Substitutions in a minibinder against a LysR family regulator

The target is a LysR family transcriptional regulator from Pseudomonadota.

Target sequence: MTKSPPERPLGLQLRVLLPDPPGGPPAMGPGKAELLEGIRDTGSIAAAGRRMGMSYKRAWFLVEAMNGTFRGALVEASKGGTGGGRAALTPLGATILAAYRRLEQLAAEAGAAELAVMREALAPEREGQPADATQTSQPKPAAS

Starting binder sequence: EDYVLRLRFRKMPDQEPNKKEGMVTVERVTPSRTTVLEYYFVDYTEDGGKITLTKAEKLSPAEVAELNNF

Predicted starting complex, target first:
């Protein structure tokens, strides 16, 4: 009974924080990593943003923020090609993305027992609903 | 450490026709690093290569944190 296949494990997200200033924006996190992956996969900041339900303006802001965080740009975007909209990861961008995803993997592997403790303690309404619309993960009234 | 304040303008790439939006940052530049102090989303016009900002919306620290908390 308790030996059935494990349900989906709890998710783990990491934010890599800068030491200065305390409380500033993260150097890297799951959303920025997903955006970098989208840019790598599609060649476009706009397309990467759309995959995540993010406006082009926000996606571009995040690219600019990441390019200002590290010693070099993570994303190089075509300035004025015909049709616009070309982007790619720089070698530094690919390196940082890979390091971040490896760090997530290491943390999830090392912390698997702790994640299981938390999963066992979930409220009953979270355990018994495999058909729940939780994949949308919307906060109650998302408009506010 | 000596520093200068710099305003830097960038056009938003890959925009719809006739949509002229960009970003201005206020930056503290030292020999060792550049720090962005303020962000503005702007609208602009371009005439003969001359850029004129027609609207500027400063992002509050909370807005910057929210957009960048990702």
């Amino acid at each position: 009974m308790t030996k059935s296949p494990p349900e989906r494990p709890l998710g783990l997200q990491l934010r890599v924080l800068l030491p200065d200033p305390p409380g500033g924006p993260p150097a890297m996190g799951p959303g920025k990593a997903e955006l970098l992956e989208g840019i790598r996969d599609t060649g476009s900041i706009a397309a990467a943003g759309r995959r995540m339900g993010m406006s082009y303006k926000r996606a571009w802001f995040l690219v600019e923020a990441m390019n200002g965080t590290f010693r070099g740009a993570l994303v190089e975007a075509s300035k004025g090609g015909t049709g616009g909209g070309r982007a790619a990861l720089t070698p530094l961008g690919a390196t940082i993305l890979a390091a971040y995803r490896r760090l997530e993997q290491l943390a999830a592997e090392a912390g698997a027992a702790e994640l299981a403790v938390m999963r066992e303690a979930l409220a009953p309404e979270r355990e018994g609903q495999p058909a729940d619309a939780t994949q949308t993960s919307q906060p109650k009234p998302a408009a506010s | 450490e000596d520093y200068v304040l710099r305003l830097r303008f960038r056009k938003m790439p890959d925009q719809e026709p006739n949509k002229k939006e960009g970003m201005v940052t206020v930056e503290r530049v030292t020999p060792s690093r550049t720090t962005v102090l303020e962000y503005y989303f702007v609208d602009y016009t371009e005439d003969g290569g001359k850029i004129t900002l027609t609207k500027a919306e400063k992002l509050s620290p909370a807005e910057v944190a929210e957009l960048n908390n990702f």

All structures and binding changes described here come from a computational model, not from experiment.

How should the F70L mutant rank against the starting binder, our first baseline? The binder's last residue, F70, rests against target G31, M52, M54 and L62 and makes a backbone hydrogen bond with K32.

Prediction: Above it, so F70L becomes the baseline. Leucine gives up the methionines but keeps target L62, and its backbone bonds to both G31 and K32. A smaller hydrophobic side chain may let the chain end sit better. Elsewhere, binder E66 gains a salt bridge to target R58, while binder M23 and N69 lose contact with target F61 and R15, respectively.

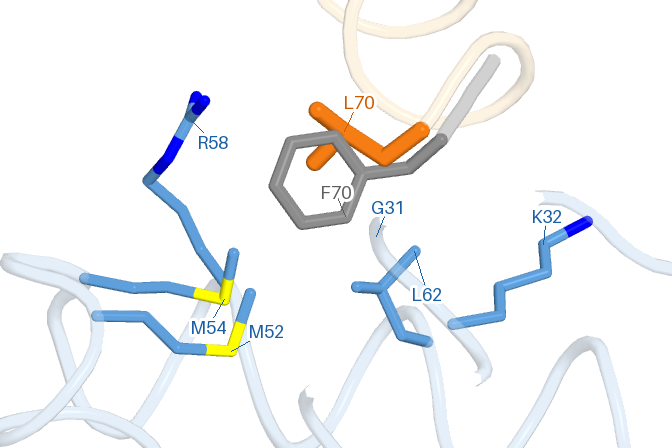
F70L with target G31, K32, M52, M54, R58 and L62; in close-ups the old side chain is gray, the new one orange and target residues blue. Each close-up shows one of several predicted models, with close polar atoms joined by dashes; the text counts only contacts that most of the models share.

Is predicted binding lost with D14L? Binder D14, in a loop, lies against target G85 and hydrogen bonds to its backbone.

Prediction: No, it is preserved, and the baseline stays. Leucine only grazes target G84 and G85, so the aspartate's hydrogen bond seems dispensable.

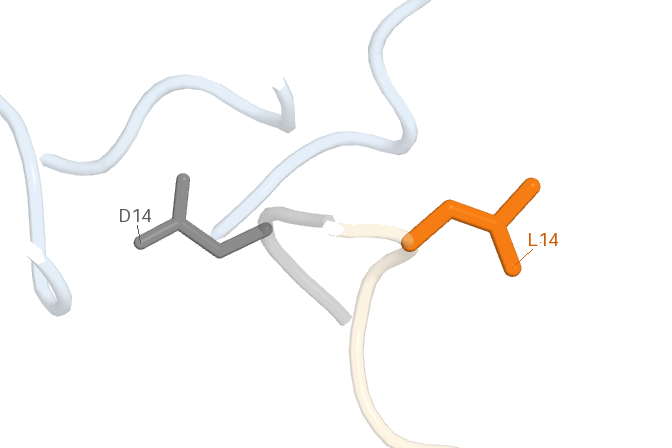
D14L, with the old binder overlaid on the new pose and no target residue near enough to draw.

Does Y39S enhance predicted binding? Y39, on the binder's third strand, leans on target F61.

Prediction: No, it diminishes it, and the substitution is dropped. Serine hardly reaches target F61, and binder E66 loses its salt bridge to target R58. The exposed phenyl ring probably needs a large neighbor to cover it.

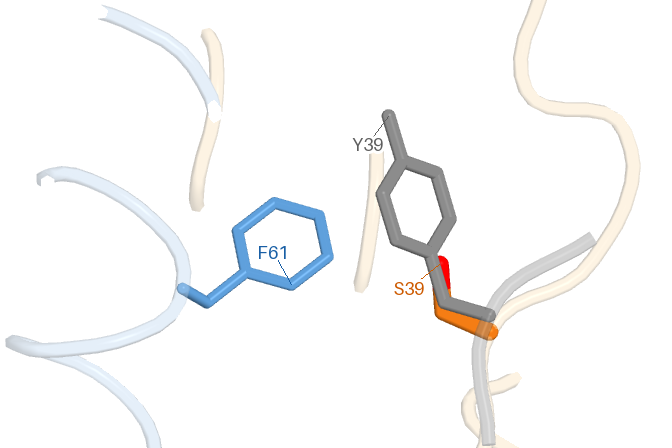
Y39S with target F61.

What is the effect of F41H on modelled binding? Binder F41, on the same strand, lies along target K57.

Prediction: Strongly negative, so F41 stays. Histidine hydrogen bonds to target K57 and touches both K57 and F61, so a shortage of contacts is not the explanation. A polar ring is probably a poor cover for the lysine's hydrocarbon stem and the nearby aromatic surface.

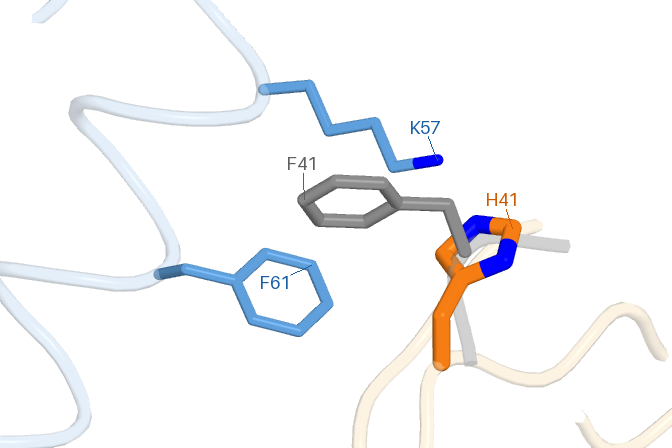
F41H with target K57 and F61.

Where should K11A rank against the baseline? K11, on the binder's first strand, only brushes target W60.

Prediction: Level with it, and the baseline is unchanged. Alanine makes the same glancing contact, suggesting that the lysine contributes little.

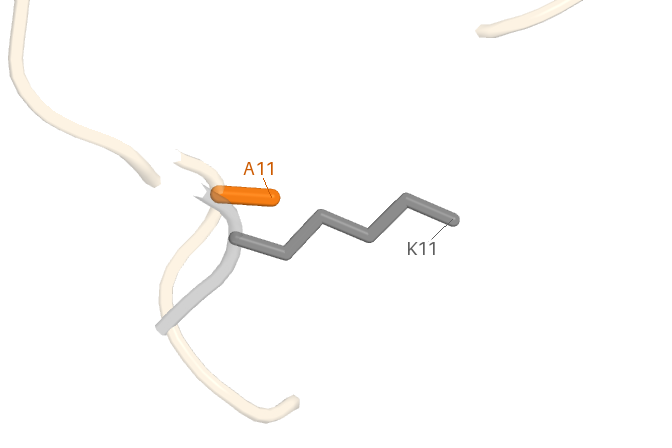
K11A, with no target residue near enough to draw.

Is modelled binding lost with L59P and E66K together? Binder L59, in a loop, touches target F61, and E66, in the binder's helix, forms a salt bridge with target R58.

Prediction: Yes, it declines, and neither is kept. Proline has no stable contact with the target, and lysine puts a positive charge beside target R58. Lost hydrophobic cover and charge repulsion are both plausible causes, and this mutant cannot separate them.

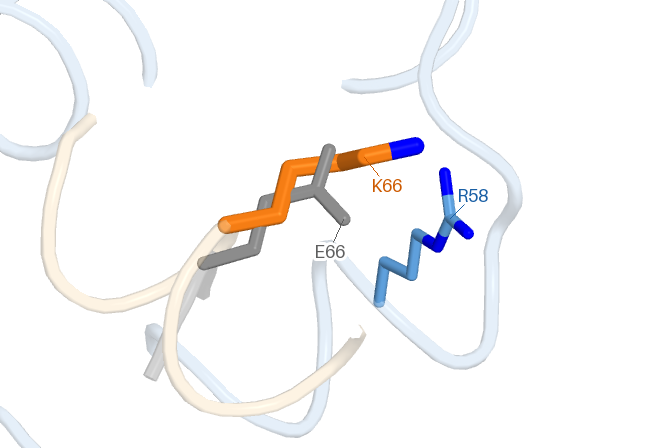
E66K with target R58.

Does the pair D14E and N68Q enhance predicted binding? Binder D14 hydrogen bonds to the backbone of target G85, and N68, in the helix, sits against target P25.

Prediction: Yes, and this mutant becomes the baseline. Binder E14 merely skims target G84, while Q68 keeps P25 and makes a backbone hydrogen bond to target K32. Binder E21 also settles against target K57. The contacts hint at position 68, but neither substitution is tested alone.

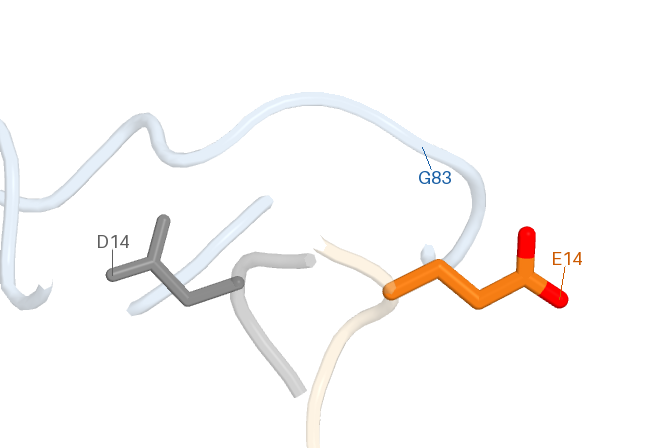
D14E with target G83, the old binder overlaid on the new pose.

What do E14N and F41E together do to modelled binding? Binder E14 is at the fringe of target G84, while F41 covers target K57 and F61.

Prediction: The effect is strongly negative, and both are discarded. Binder N14 touches target G85. E41 forms a salt bridge with target K57 but leaves F61, and binder E66 loses its bridge to target R58. Given the F41H result, losing phenylalanine is the likelier cause, with charge pairing apparently unable to replace nonpolar contact.

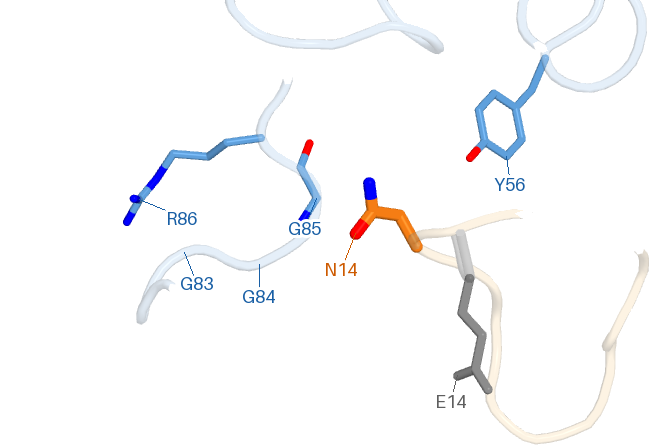
E14N with target Y56, G83, G84, G85 and R86.

How should R10S with L37E rank? R10, on the binder's first strand, rests on target W60 and forms a salt bridge with E64. L37, on the third strand, has no consistent target contact.

Prediction: Level with the baseline, which stays. Serine still touches target W60 and hydrogen bonds to E64, perhaps standing in for the salt bridge. Binder E37 remains out of contact.

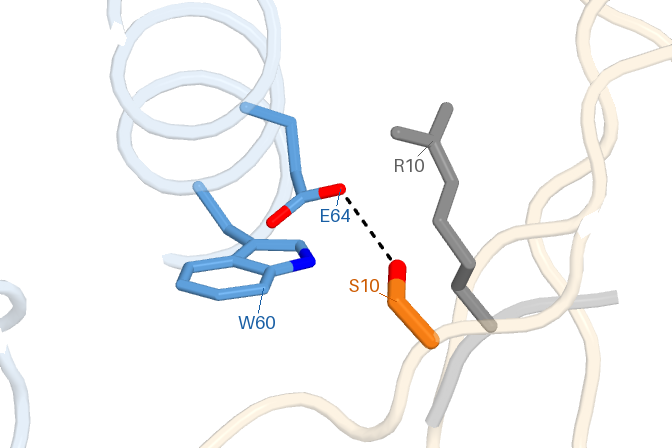
R10S with target W60 and E64.

Is predicted binding lost with D2E? Binder D2 lies in the opening loop and makes no lasting contact with the target.

Prediction: No, it is preserved, and the baseline stands. Glutamate keeps the charge and likewise stays clear of the interface.

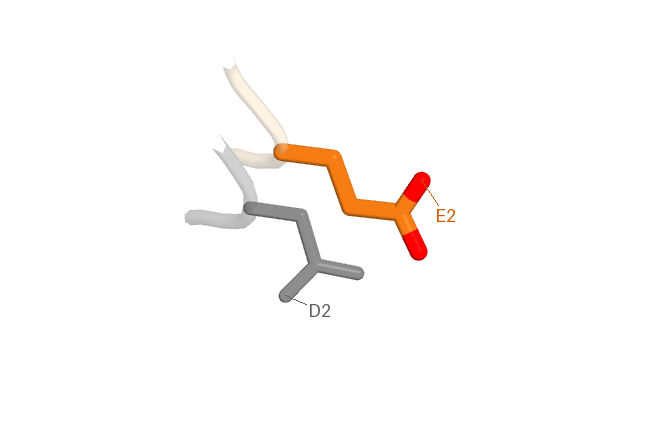
D2E, with no target residue near enough to draw.

Does R10S alone enhance modelled binding? The baseline's R10 still contacts target W60 and pairs with E64.

Prediction: No, it is essentially unaltered, and R10 is retained. Here serine scarcely reaches either target residue, so even its hydrogen bond seems unnecessary. The arginine's salt bridge may be too exposed to water to add much.

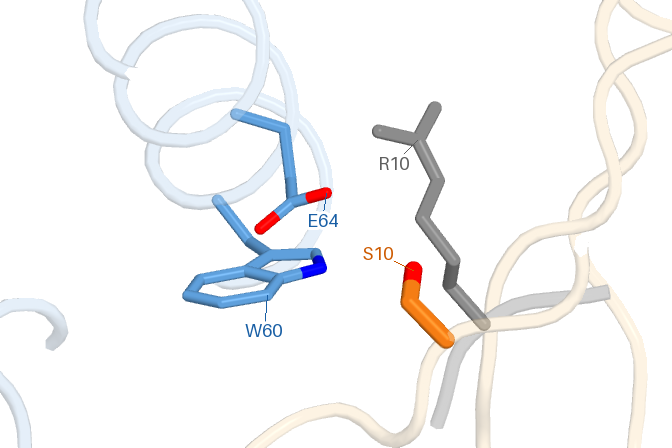
R10S with target W60 and E64.

What is the effect of V4T on predicted binding? V4, on the binder's first strand, has no regular partner on the target.

Prediction: Neutral, so the baseline holds. Threonine also makes no steady contact, and its similar branched shape probably suits the strand.

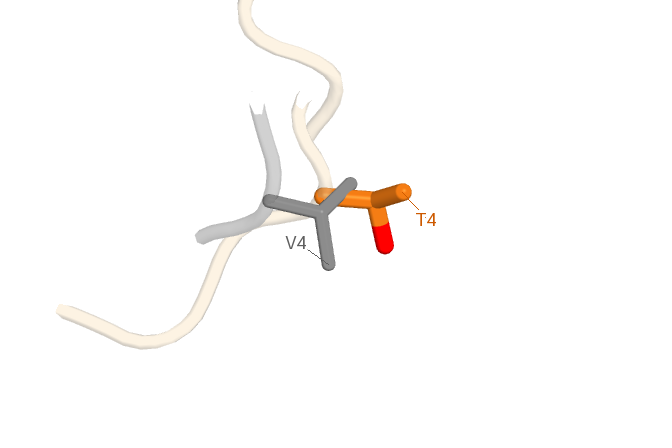
V4T, with no target residue near enough to draw.

Where should L70N rank? Binder L70 nestles against target L62, with backbone hydrogen bonds to G31 and K32.

Prediction: Far below the baseline, so leucine stays. Asparagine still touches target L62, but both backbone bonds disappear. Since it is close to leucine in size, polarity is the likely problem: a hydrophobic side chain may be what holds the terminus in place for those bonds.

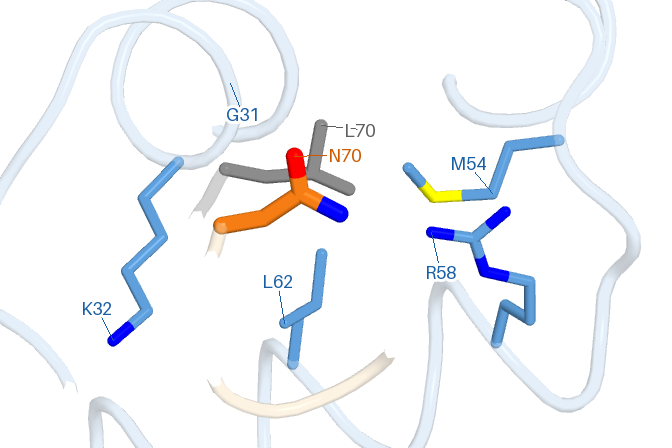
L70N with target G31, K32, M54, R58 and L62.

Is modelled binding lost with R10S and V36T? Binder R10 contacts target W60 and E64, whereas V36, on the third strand, has no stable target contact.

Prediction: No, it is preserved, and neither is carried forward. Serine only brushes target E64, and threonine stays off the interface. Again this baseline tolerates losing the arginine.

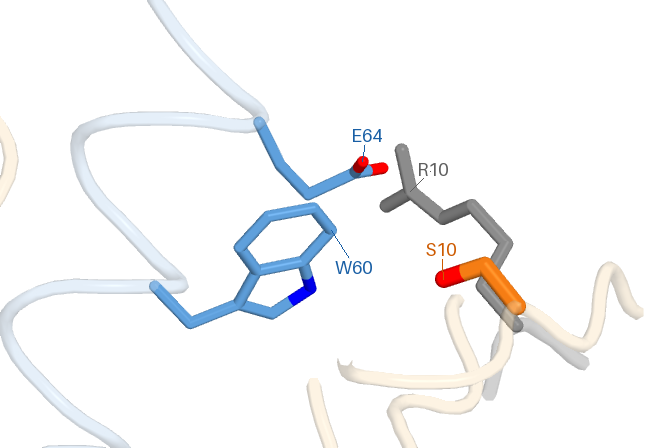
R10S with target W60 and E64.

Do E66F and L67I together enhance predicted binding? In the binder's helix, E66 pairs with target R58, and L67 lies against R58 and F61.

Prediction: Yes, and the pair enters the baseline. Binder F66 has no steady target contact, while I67 keeps target R58 and F61 and adds L62. Isoleucine's branching may fit this hydrophobic patch better, though this mutant alone cannot assign the credit. Elsewhere, binder P13 loses contact with target W60.

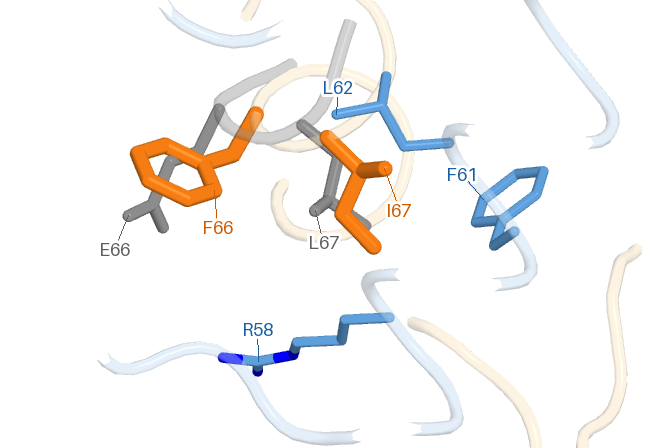
L67I and E66F with target R58, F61 and L62.

What is the effect of R10S with F66E on modelled binding? Binder R10 touches target W60 and pairs with E64, while F66 has no settled partner.

Prediction: Negative, and both are dropped. Binder E66 regains its salt bridge to target R58, but S10 hardly reaches target E64. Binder F41 loses contact with target R58, and binder D43 loses a salt bridge to target K57. R10S was tolerated earlier, so its cost may depend on the surrounding sequence.

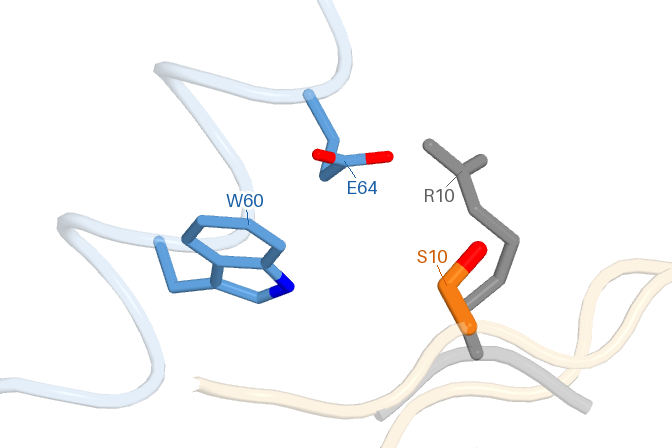
R10S with target W60 and E64.

How should F66E alone rank? The baseline's F66 makes no persistent contact with the target.

Prediction: Level with the baseline, so F66 remains. Glutamate restores the bridge to target R58 to no evident benefit. This points to L67I as the source of the earlier gain. It also suggests that the preceding decline needed R10S, either alone or combined with F66E.

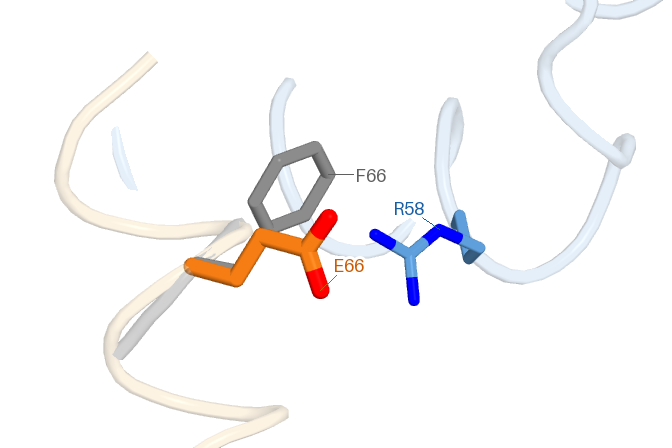
F66E with target R58.

Is predicted binding lost with I67Q? Binder I67 fits against target R58, F61 and L62.

Prediction: Yes, it declines sharply, and isoleucine stays. Glutamine keeps target R58 and F61 but loses L62. Binder Q15 also loses a hydrogen bond to target Y56, and binder D43 its bridge to target K57. Leucine ranks much less poorly without reaching L62, so placing a polar amide on this hydrophobic patch is probably the larger cost.

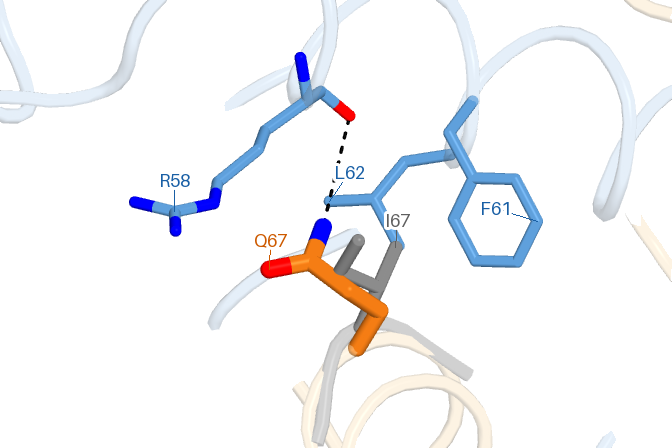
I67Q with target R58, F61 and L62.

Do R10K and Q68D together enhance modelled binding? Binder R10 contacts target W60 and E64, and Q68 rests on target P25 with a backbone hydrogen bond to K32.

Prediction: No, they greatly diminish it, and neither is kept. Both new residues retain those contacts, so the local picture does not explain the drop. Elsewhere, binder E21 and D43 lose contacts with target K57, and binder F41 with target R58. R10K is conservative, which makes a new negative charge beside target P25 the likelier cause, but it is not isolated.

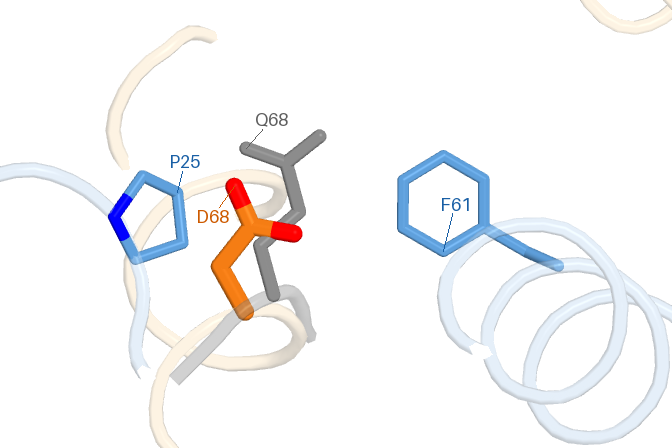
Q68D with target P25 and F61.

The best design overall is the baseline reached with E66F and L67I, which also carries D14E, N68Q and F70L. It is predicted to bind far better than the starting binder, and its interface is modelled with confidence.

Final binder sequence: EDYVLRLRFRKMPEQEPNKKEGMVTVERVTPSRTTVLEYYFVDYTEDGGKITLTKAEKLSPAEVAFIQNL

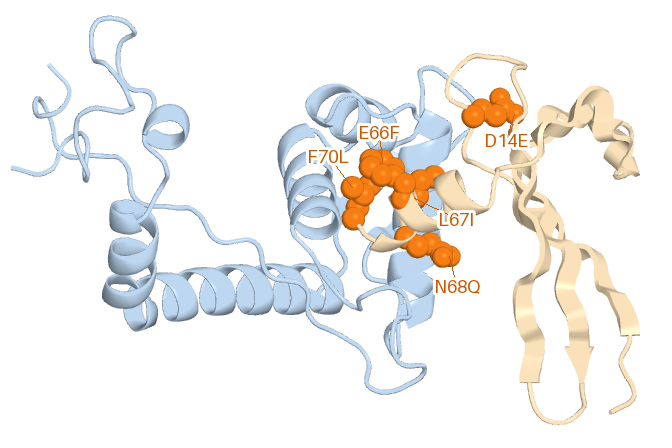
The whole final complex, with the target pale blue, the binder pale orange and side chains that differ from the start as orange spheres.

The predictions favor a binder that covers the target's helical surface around K57, R58, F61 and L62 with nonpolar side chains. On the binder's sheet, that means phenylalanine at 41 and a large side chain such as tyrosine at 39. Near its C-terminus, it means isoleucine at 67 and leucine at 70. Neutral glutamine at 68, against target P25, is also favored, though the evidence comes only from paired substitutions. Binder M12 and M23 cover target W60 in the model but are untested.

Binder positions 2, 4, 11, 14, 36 and 37 appear tolerant of the changes tried, and 66 accepts glutamate or phenylalanine. Arginine at 10 is often dispensable but is the safer choice in the final sequence. The predictions argue against shrinking binder Y39 and, most strongly, against polar replacements at 41, 67 and 70, even where one adds a hydrogen bond or salt bridge. Less certainly, they disfavor proline at 59, lysine at 66 and aspartate at 68.